Designing a minibinder against a Bacillales endonuclease/exonuclease/phosphatase family protein

The target is an endonuclease/exonuclease/phosphatase family protein from Bacillales.

Target sequence: MKFSIMTFNIHHGKGRDRRVDLGRTAGVIAQSGCDIIGLNEVDRHFSNRSDYEDQIGRLAEQLNMHYAYCPSLSLSSGDSSEKRQYGNALLTRFPIKKERHHSFNFVKGLIEGRSLLEADVRIGDRLFRVFVTHLSLNPWLHGKQTDFLKDDKIPKLKVVLGFCQQSDDGFRSRP

Starting binder sequence: MKKKKLVDALTRLAKLVDDPESKEALEDLRKDFKEGKITPEQARVGGIVLGMRQLQLNQAKGTGKSFEKIVELLNEIVDM

Structure prediction before any mutation:
Amino acid sequence: MKFSIMTFNIHHGKGRDRRVDLGRTAGVIAQSGCDIIGLNEVDRHFSNRSDYEDQIGRLAEQLNMHYAYCPSLSLSSGDSSEKRQYGNALLTRFPIKKERHHSFNFVKGLIEGRSLLEADVRIGDRLFRVFVTHLSLNPWLHGKQTDFLKDDKIPKLKVVLGFCQQSDDGFRSRP
Amino acid sequence: MKKKKLVDALTRLAKLVDDPESKEALEDLRKDFKEGKITPEQARVGGIVLGMRQLQLNQAKGTGKSFEKIVELLNEIVDM
């Protein structure tokens, strides 16, 4: 059994042309052909920068995928019941059986104020635990399209996803 | 019993992590867990994130000597 994974820091839908365009973002994901997509910097009703859109809901609808969302920041909007959020998300064509949200602001130093999305994804008759987080690292980890299950002799293989922050013009947020 | 197993796993992870900042954070995490300042779930999550950080650093540098050992250990921690 084979499946493909990508990671993608979407920067709230803003491209290199400085324009927010979720249709373009969805197009990049669709063209990749990947089955599991970890996303960083996803806005959900956050601000005018993304027109207060529910970005993960819109991407999931356009791509006909399941999704999970874990806020890294969640702000009250005064009298509104809607929270203004940005964070990490997961898109996948496979069923999501369980979703957990973790904060690790208790870890001193490098990872204060970050969140970890944990999801159990059912692929065939197996559950895979997928993690999505945004790490403030200098290393450049492009999304890897990796078949973690091409060797069936690895009985407890788990999918671990992480993102490096995109550096200057020499790198892209896509694999 | 689970506490002792998780403390041991965090100790082994700290030996595999070579980034000084990640190693210090991991040692602080282990100490806080042993002292009851954080829950087992918090310690597990912290270990996972710090291990993921080291895996990213290893891939970026092209040095993967401990990569498989860290993955195996993270799989243990995930199931705790």

All structures and binding effects described here are computed predictions, not experimental results.

The first design changes binder glutamate 21 to lysine, arginine 53 to lysine, valine 71 to methionine and valine 78 to alanine. Predicted affinity is much higher, and it becomes the template for further swaps. The binder shifts, its Lys53 adding target Leu135 to contacts with Leu110 and Leu137. Binder Ala78 keeps a backbone hydrogen bond to target Arg129, while the other swapped residues make no lasting contact. No single swap can be credited.

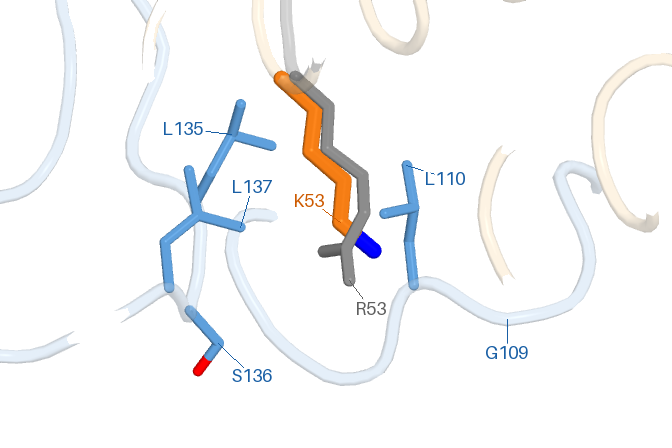
Arginine 53 to lysine is shown with the old side chain gray, the new one orange, and target residues including Leu110, Leu135 and Leu137 blue. These views use one predicted model apiece and draw its polar contacts as dashes; the text counts only contacts that most of the models share.

The second design swaps aspartate 28 to histidine, isoleucine 48 to lysine, valine 49 to glutamate and leucine 50 to glutamate. This is predicted to be very damaging, and the template stays. The variant cannot be placed reliably. Binder positions 48 to 50 normally cover target Phe131, Phe104, Leu116, Val107 and Leu110, so the likely cost is burying charges against nonpolar side chains.

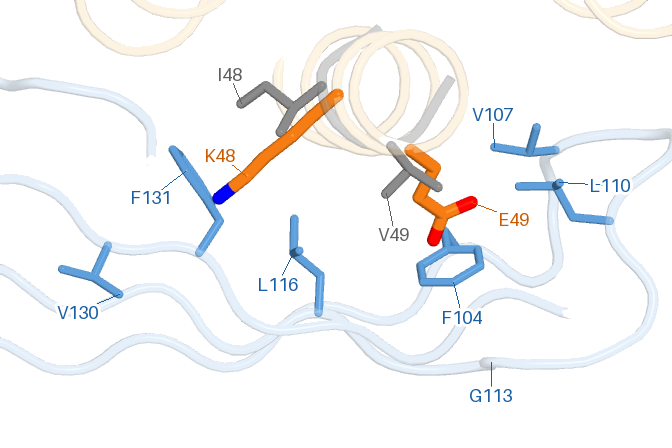
Valine 49 to glutamate and isoleucine 48 to lysine are overlaid on the template's pose near target Phe104, Leu116 and Phe131.

Changing arginine 44 to methionine, lysine 53 to proline, leucine 57 to arginine and leucine 74 to isoleucine is expected to hurt greatly. Binder position 44 loses its salt bridge to target Glu118, and the binder docks differently, its Pro53 and Arg57 meeting target His11 and Arg18. Proline, lacking a backbone hydrogen bond donor, may distort the third helix.

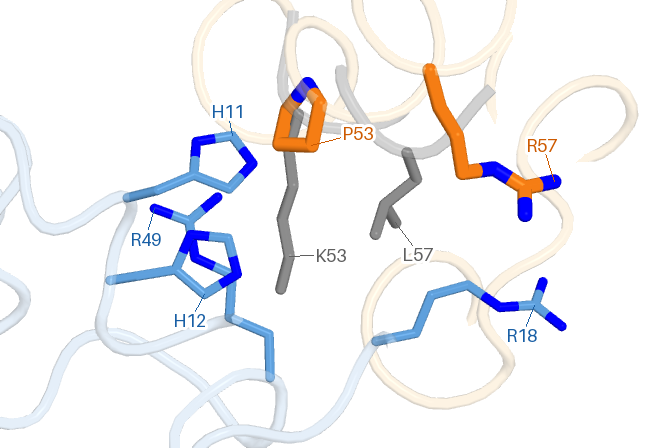
Lysine 53 to proline and leucine 57 to arginine appear near target His11 and Arg18, with the template overlaid on the new pose.

With aspartate 28 to glutamate, methionine 52 to phenylalanine, glutamine 56 to tyrosine and leucine 74 to methionine, predicted affinity is lower. Both new rings reach target Phe163, and binder Glu28 replaces binder Asp32 in pairing with target Lys108. However, binder Val45 leaves target Phe106, suggesting that the added bulk displaces the helix.

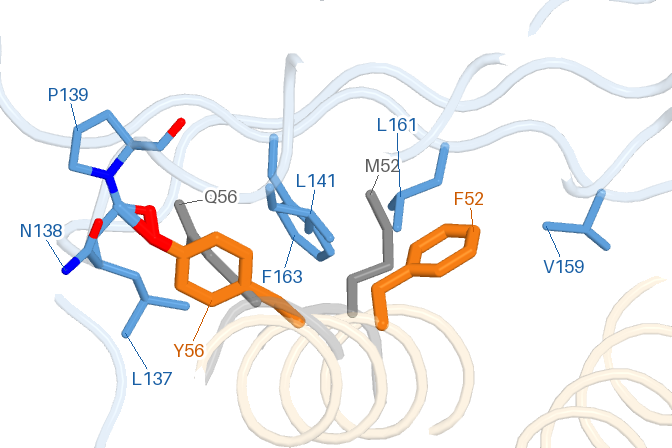
Glutamine 56 to tyrosine and methionine 52 to phenylalanine are drawn with target Leu137, Leu161 and Phe163.

The fifth design, glutamate 41 to leucine, leucine 50 to isoleucine, leucine 55 to phenylalanine and leucine 74 to isoleucine, is predicted to diminish binding. Binder Phe55 and Ile74 gain target Leu161 and Val159. These gains may not offset binder position 41 losing its salt bridge to target Arg100 and binder position 50 losing target Leu110.

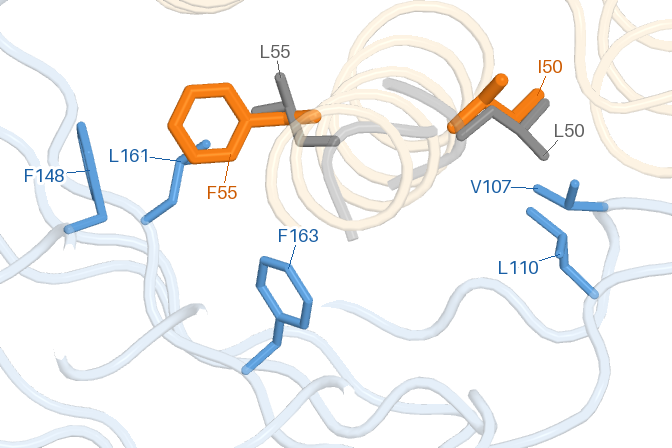
Leucine 55 to phenylalanine and leucine 50 to isoleucine appear with target Val107, Leu110 and Leu161.

Swapping serine 22 to threonine, glutamine 56 to alanine, glycine 64 to threonine and serine 66 to asparagine is predicted to be helpful, and this design becomes the template. Of these binder positions only 56 touches the target, and alanine merely grazes target Leu137 where glutamine rested against it. The contacts do not explain the gain.

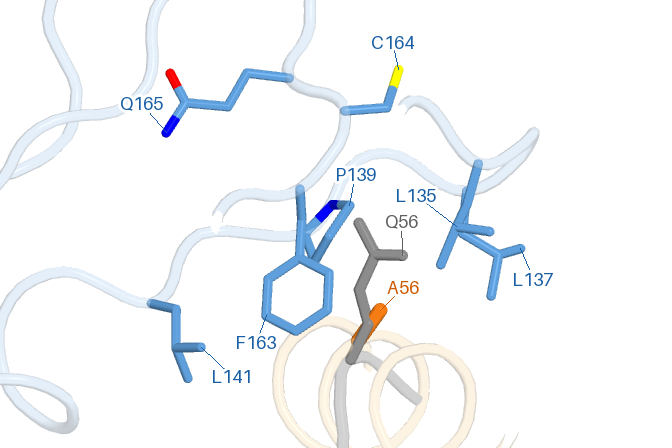
Glutamine 56 to alanine is shown with target Leu137, Leu141 and Phe163.

The seventh design changes glutamate 24 to lysine, lysine 34 to alanine, arginine 44 to tyrosine and leucine 57 to isoleucine. It is predicted to be harmful and is set aside. Binder Tyr44 hydrogen bonds to target Glu118 and Arg129 but cannot form arginine's salt bridge, which may matter more. Binder Asp79 also loses its pairing with target Arg129.

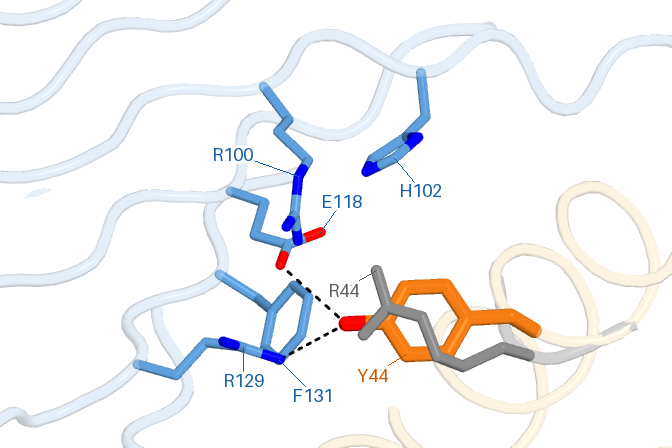
Arginine 44 to tyrosine is drawn with target Arg100, Glu118 and Arg129.

Leucine 29 to methionine, glutamate 41 to aspartate, valine 49 to isoleucine and alanine 78 to isoleucine together give much lower predicted affinity. Binder Ile49 reaches target Thr133, but binder Met29 only brushes target Phe106, and binder Arg44 loses target Glu118. Larger residues at binder positions 49 and 78 may disturb a close fit.

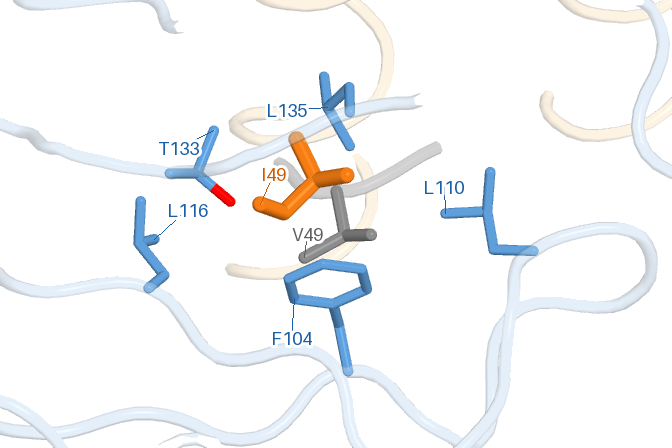
Valine 49 to isoleucine appears with target Phe104, Leu116 and Thr133.

The ninth design combines valine 45 to isoleucine, valine 49 to isoleucine, lysine 53 to arginine and threonine 64 to glycine, and is expected to hurt. The isoleucines add contacts with target Leu116 and Thr133 as the binder moves. Crowding is plausible, but cannot be separated from the reversal of two earlier swaps.

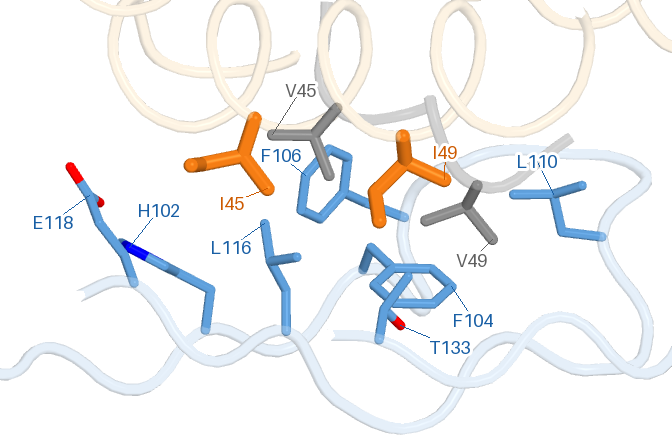
Valine 45 to isoleucine and valine 49 to isoleucine are shown with target His102, Phe106, Leu116 and Thr133.

Changing alanine 25 to serine, arginine 44 to leucine, alanine 56 to valine and phenylalanine 67 to glycine is predicted to diminish binding sharply. Binder Ser25 hydrogen bonds to the backbone of target Lys108 and binder Val56 meets target Leu137, but the salt bridge to target Glu118 disappears. Flexible glycine may also destabilize the binder's fourth helix.

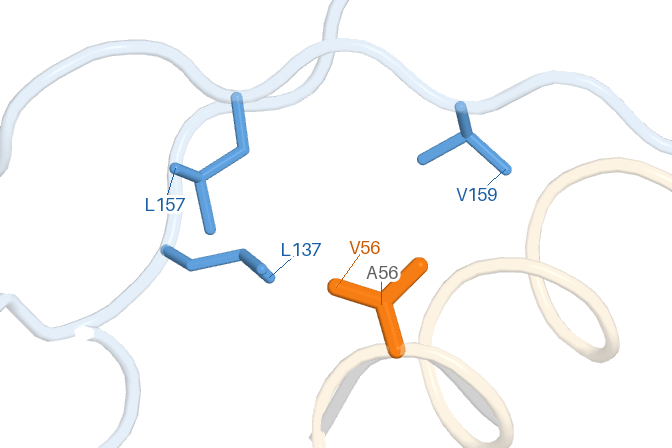
Alanine 56 to valine appears near target Leu137, with the template overlaid on the new pose.

The eleventh design swaps aspartate 32, glutamine 42, glycine 46 and glutamine 59 each to lysine. Predicted affinity is far lower. No lysine engages the target steadily, the salt bridge to target Lys108 breaks, and binder positions 29, 42 and 45 release target Phe106. Charge repulsion and crowding at the former glycine are plausible causes.

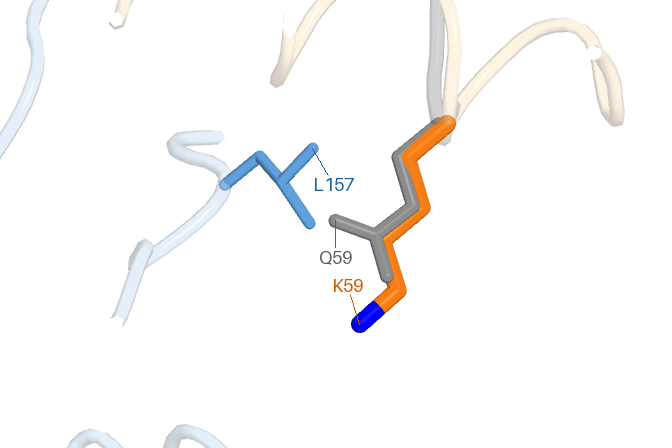
Glutamine 59 to lysine is drawn with target Leu157, the template overlaid on the new pose.

Aspartate 28 to tryptophan, alanine 56 to tryptophan, phenylalanine 67 to glutamate and alanine 78 to aspartate are predicted to be highly damaging together. Binder Trp56 reaches target Leu141, Lys144 and Phe163, and binder Asp78 pairs with target Arg129. Yet binder positions 52 and 78 leave target Phe131, and binder Val45 leaves target Phe106, apparently a poor exchange.

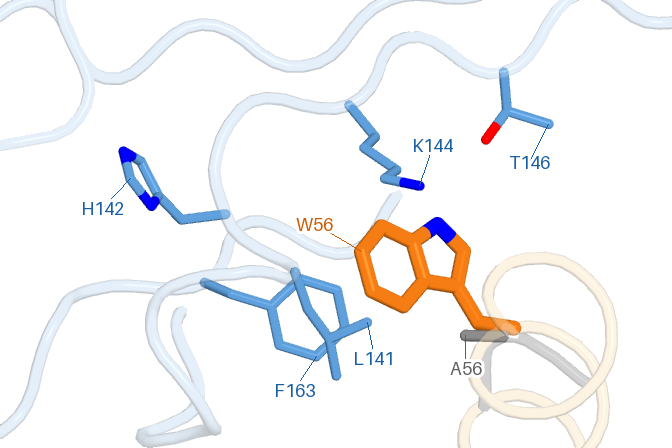
Alanine 56 to tryptophan appears with target Leu141, Lys144 and Phe163, the template overlaid on the new pose.

The thirteenth design, glutamine 42 to methionine, leucine 50 to isoleucine, methionine 52 to alanine and leucine 74 to threonine, is expected to hurt severely. Binder Met52 spans target Leu116, Phe131, Thr133 and Leu161, whereas alanine reaches only the last, probably leaving a hydrophobic gap. Binder position 50 also loses target Val107.

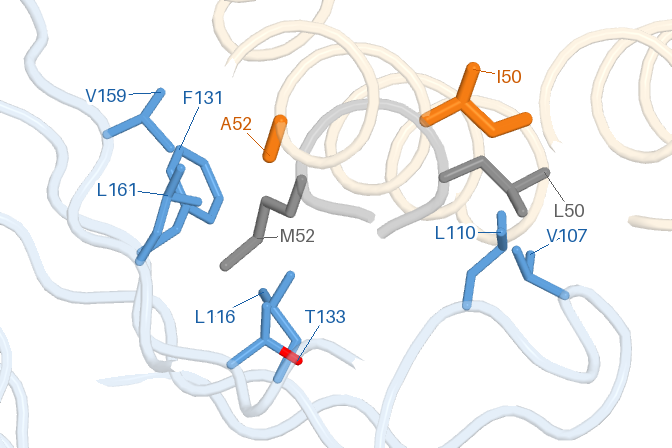
Methionine 52 to alanine and leucine 50 to isoleucine are shown with target Val107, Leu110, Phe131 and Leu161.

Swapping aspartate 28 to glutamate, glutamate 41 to leucine, glycine 46 to arginine and leucine 74 to methionine is predicted to be very harmful. Binder Leu29 and Gln42 lose target Phe106, and binder positions 28 and 32 lose target Lys108. Binder Gly46 lies beside this target loop, so arginine, like lysine earlier, may push the surfaces apart.

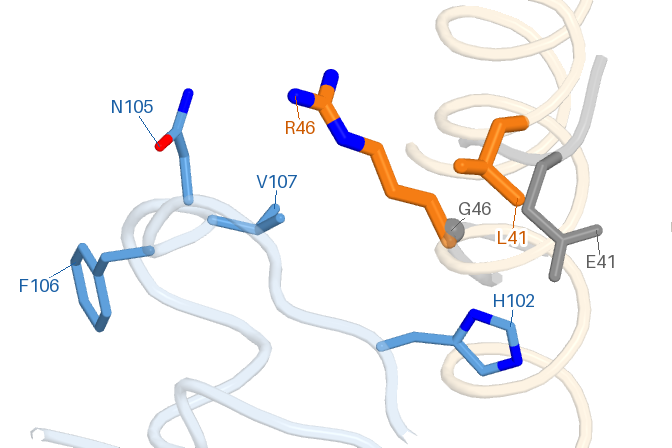
Glycine 46 to arginine and glutamate 41 to leucine are drawn with target His102, Asn105 and Phe106.

The fifteenth design, still built on the sixth, changes leucine 6 to methionine, glutamate 72 to aspartate, leucine 73 to valine and methionine 80 to glutamine. It is predicted to boost binding and becomes the template. The binder shifts, but none of these positions holds a target contact before or after, leaving the gain unexplained.

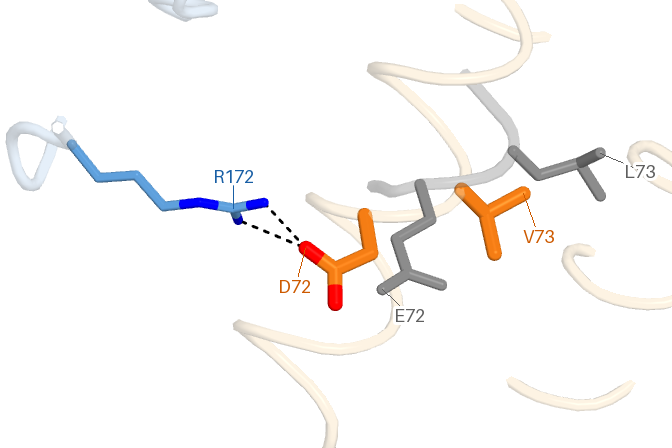
Glutamate 72 to aspartate and leucine 73 to valine appear with target Arg172.

With valine 45, valine 49 and alanine 60 each swapped to tyrosine, and aspartate 79 to tryptophan, predicted affinity is lower. Binder Trp79 spreads over target residues including Leu127, Phe128 and Cys164 but forfeits the salt bridge to target Arg129, while binder Lys53 leaves target Leu110. The rings may force a less favorable placement.

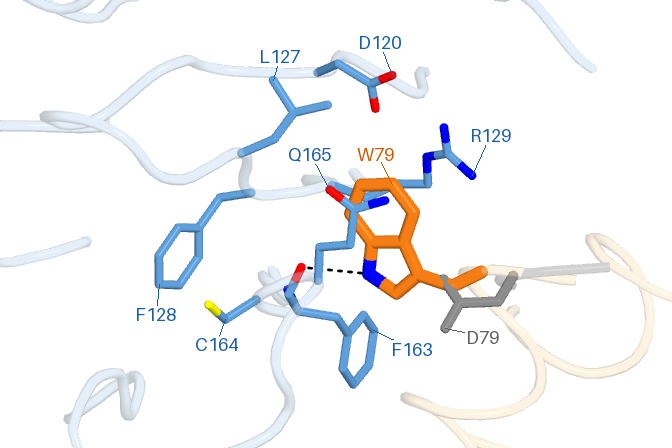
Aspartate 79 to tryptophan is shown with target Leu127, Arg129, Phe163 and Cys164.

The fifteenth design is the best overall, carrying its own swaps and those of the first and sixth. Its interface is modelled with confidence, and its predicted affinity is far higher than the starting binder's.

Final binder sequence: MKKKKMVDALTRLAKLVDDPKTKEALEDLRKDFKEGKITPEQARVGGIVLGMKQLALNQAKGTTKNFEKIMDVLNEIADQ

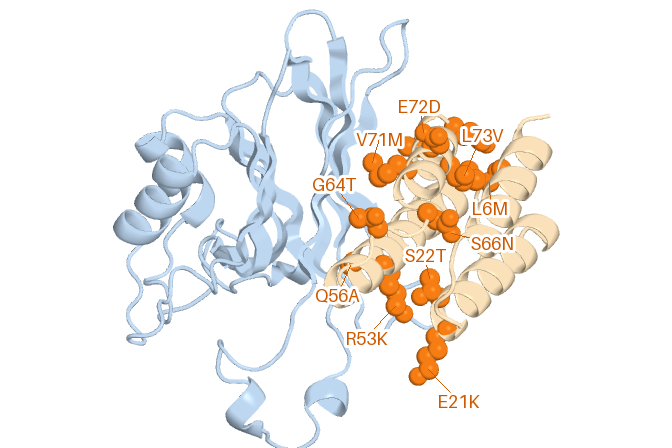
The final complex shows the target in pale blue and the binder in pale orange, with side chains that differ from the start as orange spheres.

The predictions favor a binder whose third helix lays moderately sized nonpolar side chains across the target's strands and adjoining loops. Binder Val45 covers target His102 and Phe106, binder Ile48 and the long Met52 cover target Phe131, and binder Val49 and Leu50 together cover target Phe104, Val107, Leu110 and Leu116. Binder Leu29 and Gln42 also hold target Phe106. Around this core, the favored design pairs binder Asp32, Arg44 and Asp79 with target Lys108, Glu118 and Arg129, respectively.

Because swaps come in groups, individual preferences remain inferences. Within that limit, the predictions favor lysine at binder position 53 and small residues at 46, 56 and 78. They disfavor charges in the hydrophobic core, proline in the binding helix, trimming binder Met52 to alanine, and bulky residues that gain new contacts at the expense of target Phe106, Phe131 or the surrounding salt bridges.